# Fitting a minibinder to a helix and its neighbouring loops on YajD

The site on the putative bacterial HNH nuclease YajD poses a problem of mixed chemistry. A helix displays a phenylalanine and a tyrosine among acidic residues and an arginine, while nearby loops offer both nonpolar side chains and hydrogen-bonding groups. A binder has to cover the greasy surfaces without stranding polar groups away from water.

Target sequence: MAKYCRQEGCRSLIEKGQYCEDHKRKHKVAKRYYSKNKSFYKTNEWKSVADFIRYRDGYKCTVCGKPVFGRDSQVDHIKPIWLNPNLRLDVNNLRLVCSMCHPKVEYRPLNQNELNLKKNYDPSEYF

Starting minibinder, 69 residues: QSQFANLEPPAPEEREALRRFERLASRSQREGRPITDAQVDRIVDRHGGGAMFRRTLRMLAPVFARLAQ

Modelled complex:
Amino acid sequence: MAKYCRQEGCRSLIEKGQYCEDHKRKHKVAKRYYSKNKSFYKTNEWKSVADFIRYRDGYKCTVCGKPVFGRDSQVDHIKPIWLNPNLRLDVNNLRLVCSMCHPKVEYRPLNQNELNLKKNYDPSEYF
Amino acid sequence: QSQFANLEPPAPEEREALRRFERLASRSQREGRPITDAQVDRIVDRHGGGAMFRRTLRMLAPVFARLAQ
């Protein structure tokens, strides 16, 4: 009847599915979001704007203040692309963050409207 | 792409000029009108900034009109 969540080390018992609620959400959200916007992050427009944001923010994380370089230098959408695709290049919607702070500002509970928008988001309509 | 690599960070005293430039950048994105060298020079002349900062803003100025939404 009951079975264990498939996440390694998780001992939560569940009645159906493969993952408990905590791990089910983490696995689905991370994989789908990255693959949908992959082509946008390759554009010269994005690269130009992202470099401006790094310069504007003084090459420091706007959340924790530490200097950021290379792979640690990440440009965050304050309103995510799936929520406001038209703001994807807007300098007022972008900030420099480090790899430690980026996940902290991205992950939050979504209401039903936001879940529907994210589910139905189609990047090909915008870029 | 690499034309923006290795830009030196703005000095603290250049922050006001940078804020003014960002306002022009946001407008340029919305309207599709490039920021001109004269606009950059006016900002730097009025609010301060070194020669490298001015050159950096002039290099960035044409980018935003191409990002119109």

All structures and outcomes here are computed predictions, and none has been measured in an experiment. Each variant is made from the baseline, the best design so far, and compared with it.

## 1. Ser26 to Thr

Ser26, in the binder's first helix, hydrogen-bonds to target Asn92. If it were swapped for Thr, binding would probably be compromised.

The variant cannot be placed reliably on the target, so its contacts are unknown. Thr keeps the hydroxyl, but its extra methyl may turn that group away from its partner or sit poorly in the helix. Ser26 stays.

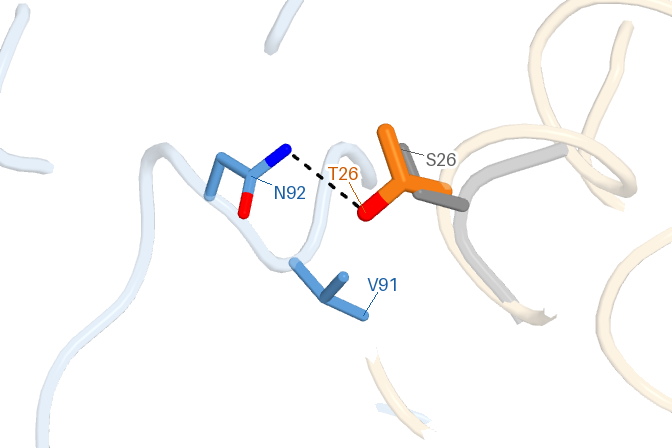
Binder Ser26 to Thr, with the old side chain in gray, the new one in orange, and target Val91 and Asn92 in blue. Here and below, any dashes link polar atoms that lie close in one sampled model; the text follows the consensus of the predictions, so the two can differ.

## 2. Phe21 to Tyr, Leu60 to Gln, Phe64 to Ile and Leu67 to Phe

Binder Phe21, Leu60 and Phe64 all rest against target Phe52, with Leu60 also reaching Tyr55 and Phe64 reaching Val91. Binder Leu67 meets target Glu45, Val49 and Leu89. The predicted consequence of these four swaps is that binding worsens greatly.

No dependable complex emerges. Disruption of the nonpolar cluster around Phe52 is a plausible cause, though no single swap can be blamed. None is kept.

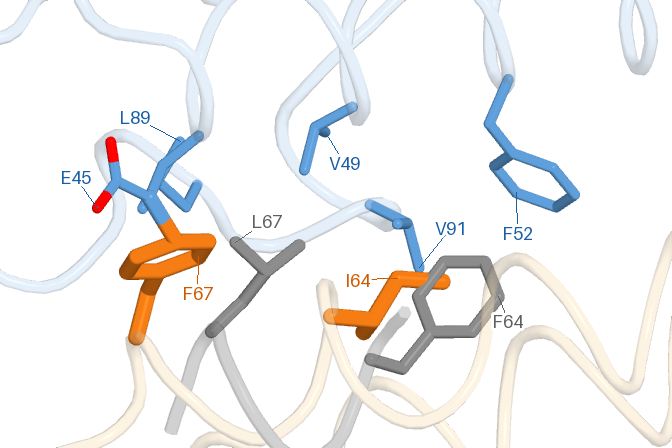
Binder Leu67 to Phe and Phe64 to Ile, with target Glu45, Val49, Phe52, Leu89 and Val91.

## 3. Leu18 to Gln

Leu18, in the binder's first helix, lies against target Arg56. For the swap to Gln, the model expects binding to fall.

The bound arrangement becomes uncertain. Arginine has a hydrocarbon stem below its charged tip, which leucine may cover better than a polar amide does. Leu18 remains.

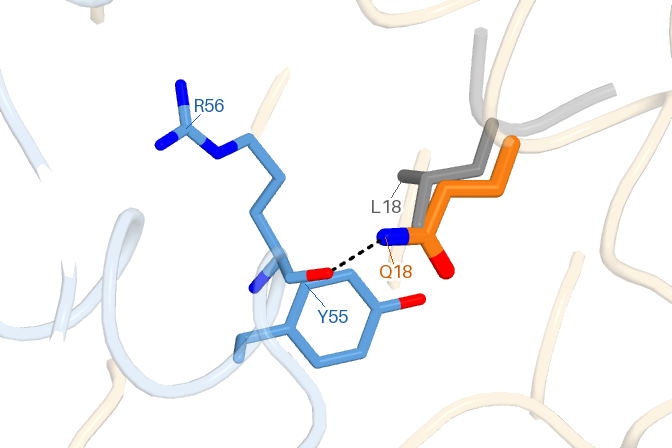
Binder Leu18 to Gln beside target Tyr55 and Arg56.

## 4. Phe53 to Asn

Phe53, in the binder's third helix, only grazes target Tyr55. If Asn replaced it, binding would probably suffer.

The model finds no convincing placement. So light a contact hardly explains the loss, and the ring may also support the binder's own fold. The swap is dropped.

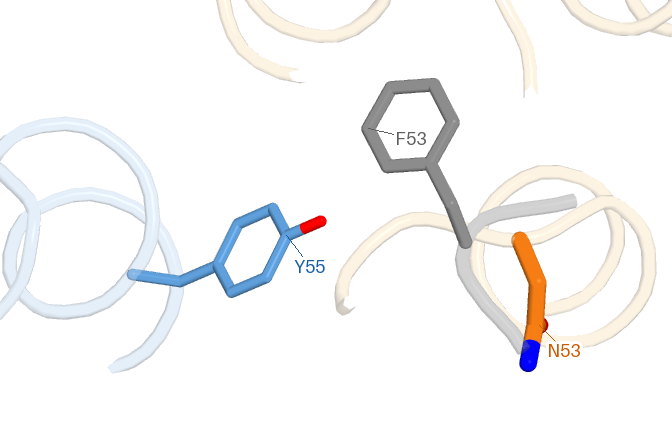
Binder Phe53 to Asn near target Tyr55, with the variant overlaid on the earlier design's pose.

## 5. Gln69 to His

Gln69, the binder's C-terminal residue, brushes target Asn86 and Leu89. With His there, the computed consequence is that binding improves.

His69 keeps only a faint contact with Asn86, and binder Leu60 loses its packing against target Tyr55. These contacts do not explain the gain. His69 joins the baseline.

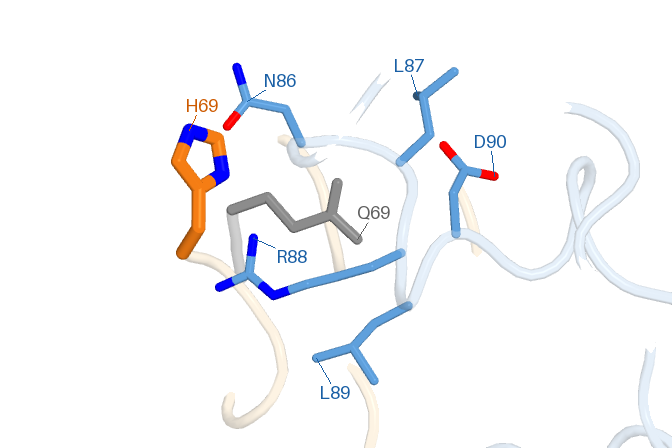
Binder Gln69 to His alongside target residues Asn86 through Asp90.

## 6. Val63 to His

Val63, in the binder's third helix, makes glancing contact with target Ser48. For the swap to His, the model expects binding to fall steeply.

There is no trustworthy complex to inspect. A larger, polar ring may not fit where this helix approaches the target. Val63 stays.

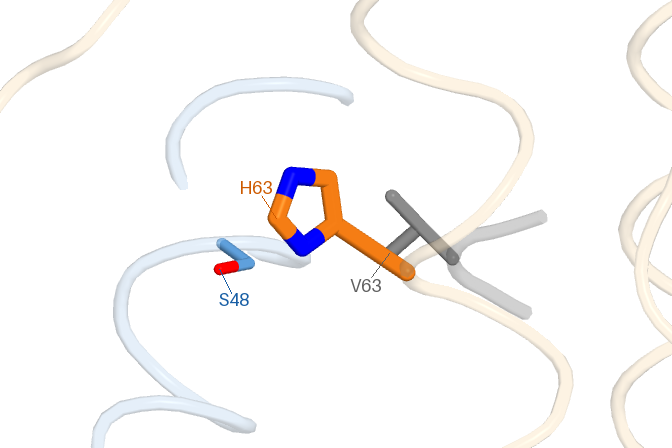
Binder Val63 to His next to target Ser48.

## 7. Glu8 to Pro

Glu8, in the binder's N-terminal loop, skims target Tyr55. If it became Pro, binding would probably be improved.

Pro8 lies lightly against target Tyr55 and Tyr59, too small a change to account for much. Coming just before binder Pro9 and Pro10, it may stiffen the loop in a shape suited to binding, and removing the charge could also help. Pro8 is carried forward.

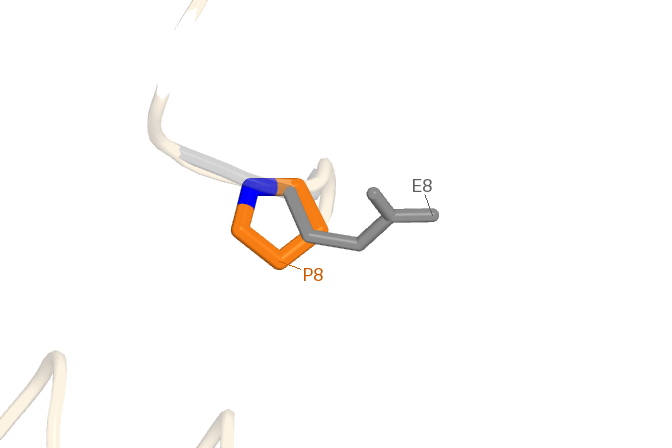
Binder Glu8 to Pro, with no target residue close enough to be drawn.

## 8. Phe4 to Pro, Leu7 to Phe, Leu18 to Phe and His69 to Gln

Binder Phe4 rests on target Asp51, and binder Leu7 meets target Tyr55 while hydrogen-bonding through its backbone to Tyr59. Binder Leu18 contacts target Arg56, and His69 now has no persistent partner. The modelled consequence of the combined swaps is that binding worsens sharply.

The binder's position is unresolved. The new rings may crowd the target, and Gln69 undoes an earlier favorable swap, but these effects cannot be separated. The baseline stands.

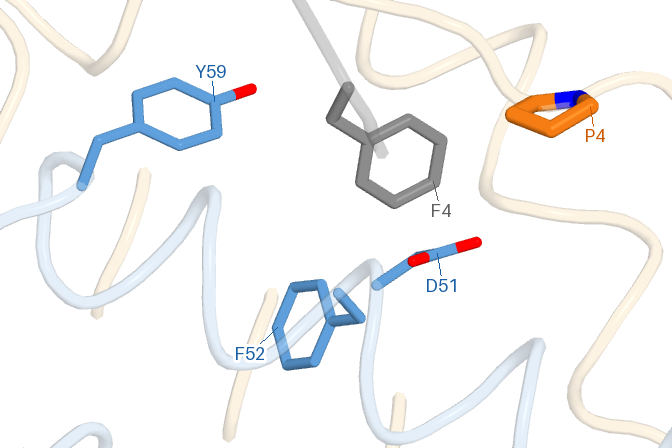
Binder Phe4 to Pro with target Asp51, Phe52 and Tyr59, the variant overlaid on the earlier design's pose.

## 9. Phe64 to Tyr

Phe64, in the binder's third helix, sits against target Phe52 and Val91. For the swap to Tyr, the model expects a large fall in binding.

No credible bound structure results. The only addition is a hydroxyl, which suggests that this nonpolar spot lacks either the room or a hydrogen-bond partner for it. Phe64 is retained.

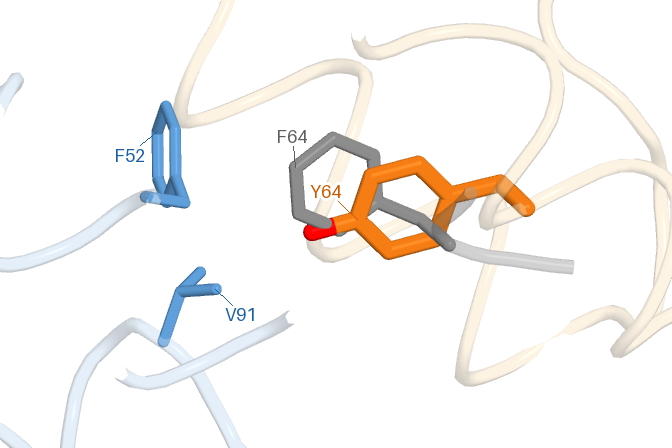
Binder Phe64 to Tyr with target Phe52 and Val91, the variant overlaid on the earlier design's pose.

## 10. Pro9 to Tyr

Pro9, in the binder's N-terminal loop, nestles against target Gly58 and Tyr59. If Tyr took its place, binding would probably be weakened.

Tyr9 keeps the Gly58 contact but loses Tyr59, while binder Leu18 gains contact with target Tyr55. Proline's compact ring and restricted backbone likely suit this target loop better. Pro9 stays.

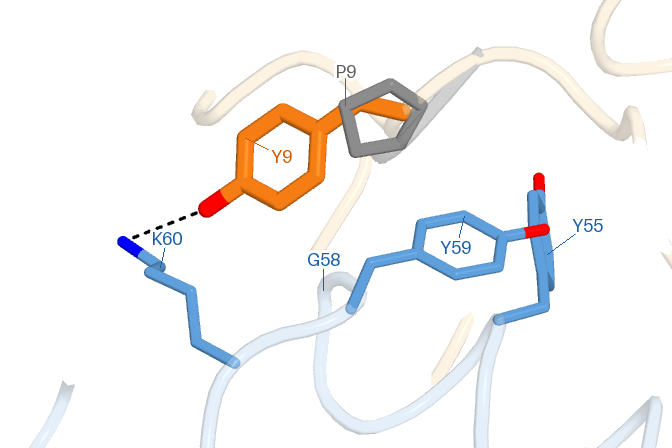
Binder Pro9 to Tyr near target Tyr55, Gly58, Tyr59 and Lys60.

## 11. Val63 to Pro

Binder Val63, just within reach of target Ser48, becomes Pro. The predicted consequence is much weaker binding.

The model cannot settle on a complex. Proline lacks the backbone NH that helical hydrogen bonding needs, so it probably distorts the third helix. The swap is discarded.

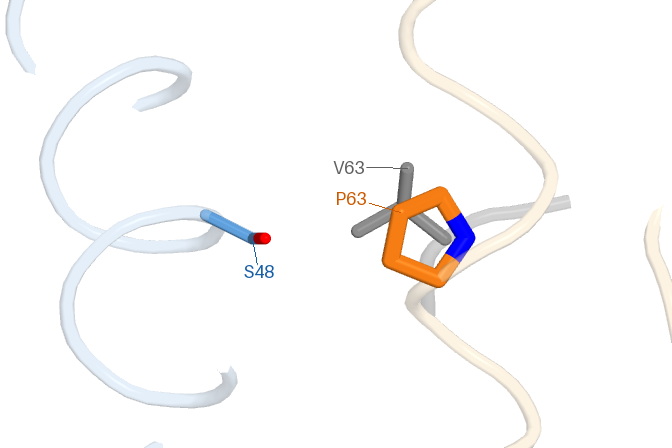
Binder Val63 to Pro next to target Ser48.

## 12. Gln1 to Asp, Phe4 to Leu, Leu7 to Ala and Leu18 to Tyr

Binder Gln1 has no lasting target contact. Binder Phe4, Leu7 and Leu18 meet target Asp51, Tyr55 and Arg56 respectively, and the Leu7 backbone bonds to target Tyr59. For these four swaps, the model expects binding to fall a long way.

The new contacts cannot be read reliably. Ala7 may give up useful packing and Tyr18 may be too bulky, but neither is tested alone. The baseline is unchanged.

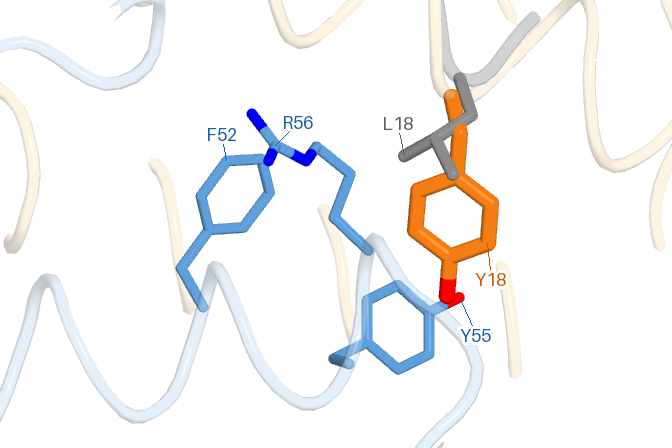
Binder Leu18 to Tyr with target Phe52, Tyr55 and Arg56, the variant overlaid on the earlier design's pose.

## 13. Leu60 to Phe

Leu60, in the binder's third helix, now leans on target Phe52 alone. If it were swapped for Phe, binding would probably be improved.

Phe60 spans target Asp51, Phe52 and Tyr55. Elsewhere, binder Leu18 gains contact with target Phe52, and binder Val63 with target Val49. The broader ring appears to cover the aromatic patch more fully and may help its neighbours settle. Phe60 enters the baseline.

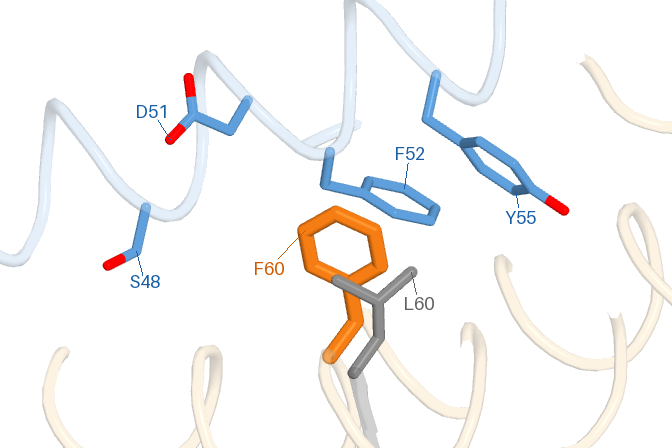
Binder Leu60 to Phe among target Ser48, Asp51, Phe52 and Tyr55.

## 14. Leu18 to Asn

Binder Leu18 now lies against both Phe52 and Arg56 of the target. With Asn there, the computed consequence is that binding worsens.

Asn18 merely brushes target Tyr55 and Arg56, and the Phe52 contact is gone. As with Gln, a polar amide seems a poor substitute for leucine's nonpolar surface. Leu18 stays.

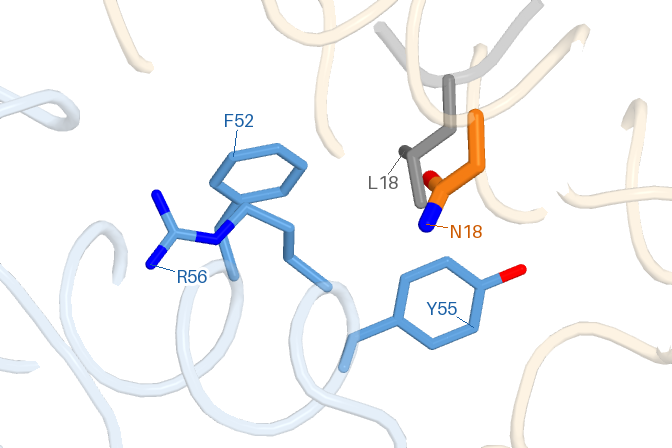
Binder Leu18 to Asn with target Phe52, Tyr55 and Arg56.

## 15. Phe4 to Pro

Phe4, in the binder's N-terminal loop, rests against target Asp51. For the swap to Pro on its own, the model expects binding to hold about level.

Pro4 has no consistent target contact, so the aromatic ring appears dispensable. This suggests that the loss in variant 8 comes from the other swaps or from their combination. The baseline keeps Phe4.

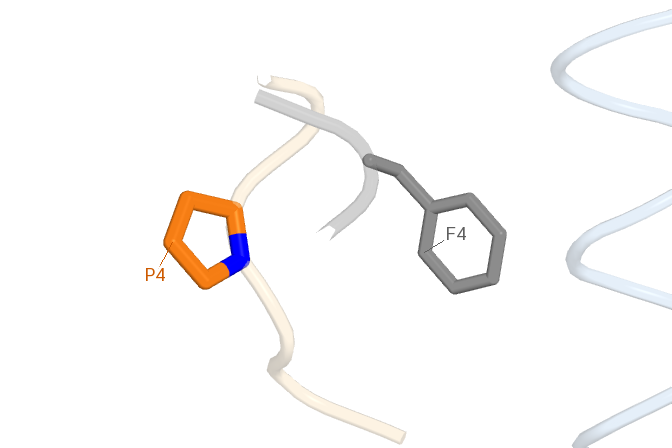
Binder Phe4 to Pro, with the old binder overlaid on the new pose and no target residue near enough to draw.

## 16. Glu22 to Val, Met52 to Arg, Arg58 to Lys and Leu67 to Phe

Glu22, in the binder's first helix, forms a salt bridge with target Arg56 and lies against both it and Val91. Binder Met52 and Arg58, in the third helix, have no regular target partners, while binder Leu67 meets target Glu45 and Leu89. If all four swaps were made, binding would probably be improved.

Val22 sits against target Phe52 and Arg56, Phe67 keeps only Leu89, and binder Ser2 gains a hydrogen bond to target Asp51. Binder Arg52 and Lys58 remain unengaged. Extra nonpolar cover for Phe52 may outweigh the lost salt bridge, but no swap can be credited individually. All four are carried forward.

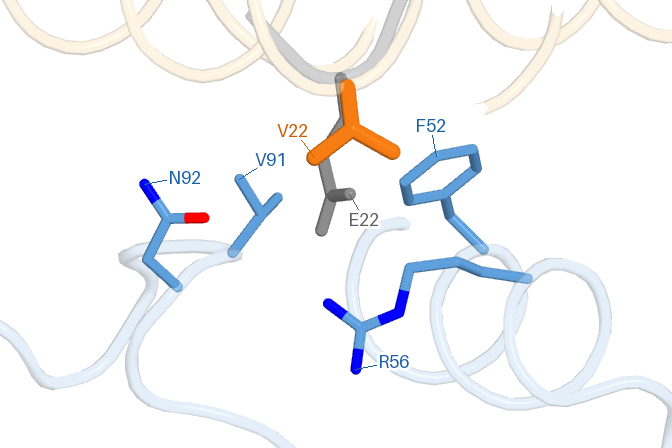
Binder Glu22 to Val with target Phe52, Arg56, Val91 and Asn92.

## 17. Phe67 to Glu

Phe67, in the binder's C-terminal loop, contacts target Leu89. With Glu there, the predicted consequence is that binding roughly holds.

Glu67 makes no sustained contact with the target, which suggests that this peripheral packing contributes little. The baseline keeps Phe67.

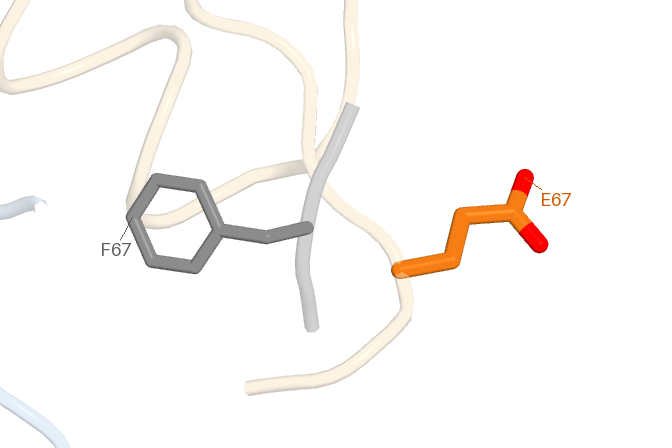
Binder Phe67 to Glu, with the old binder overlaid on the new pose and no target residue near enough to draw.

## The resulting design

The best design is variant 16, predicted to bind far better than the start and modelled with a confident interface. It carries Glu8 to Pro, Glu22 to Val, Met52 to Arg, Arg58 to Lys, Leu60 to Phe, Leu67 to Phe and Gln69 to His.

Final sequence: QSQFANLPPPAPEEREALRRFVRLASRSQREGRPITDAQVDRIVDRHGGGARFRRTLKMFAPVFARFAH

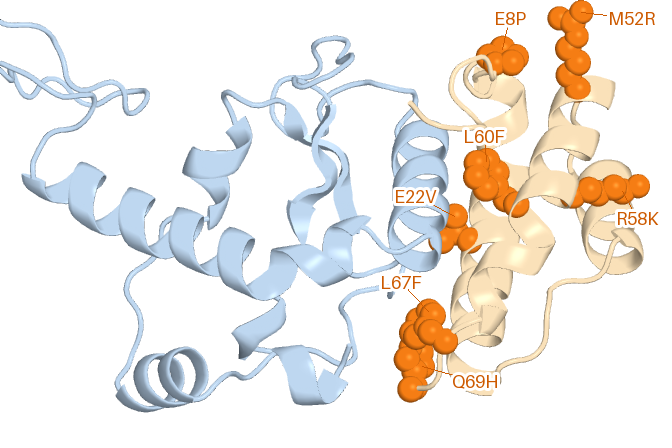
The whole final complex, with the target in pale blue, the binder in pale orange and side chains that differ from the start as orange spheres.

## What this target wants from a binder

The predictions favor a nonpolar cluster around target Phe52, supplied by binder Leu18, Phe21, Val22, Phe60 and Phe64 and extending to target Tyr55, Arg56 and Val91. Single swaps support Phe over Leu at position 60, Phe over Tyr at 64, and Leu over polar amides at 18. The case for Phe21 and Val22 rests only on contacts and combined swaps.

Around that cluster, the predictions favor prolines at binder positions 8 and 9, beside the target's Gly58 and Tyr59 loop. They also favor Phe over Asn at 53, a compact Val at 63, and Ser over Thr at 26, which hydrogen-bonds to target Asn92. Binder Gln29 bonds to the backbone of target Leu89 and Val91, although no variant probes it. His is preferred to Gln at binder position 69 for unclear reasons, while positions 4 and 67 each tolerate losing an aromatic ring.

The single swaps that the predictions most strongly discourage all lie in the binder's third helix: His or Pro at position 63, and an added hydroxyl on the ring at 64.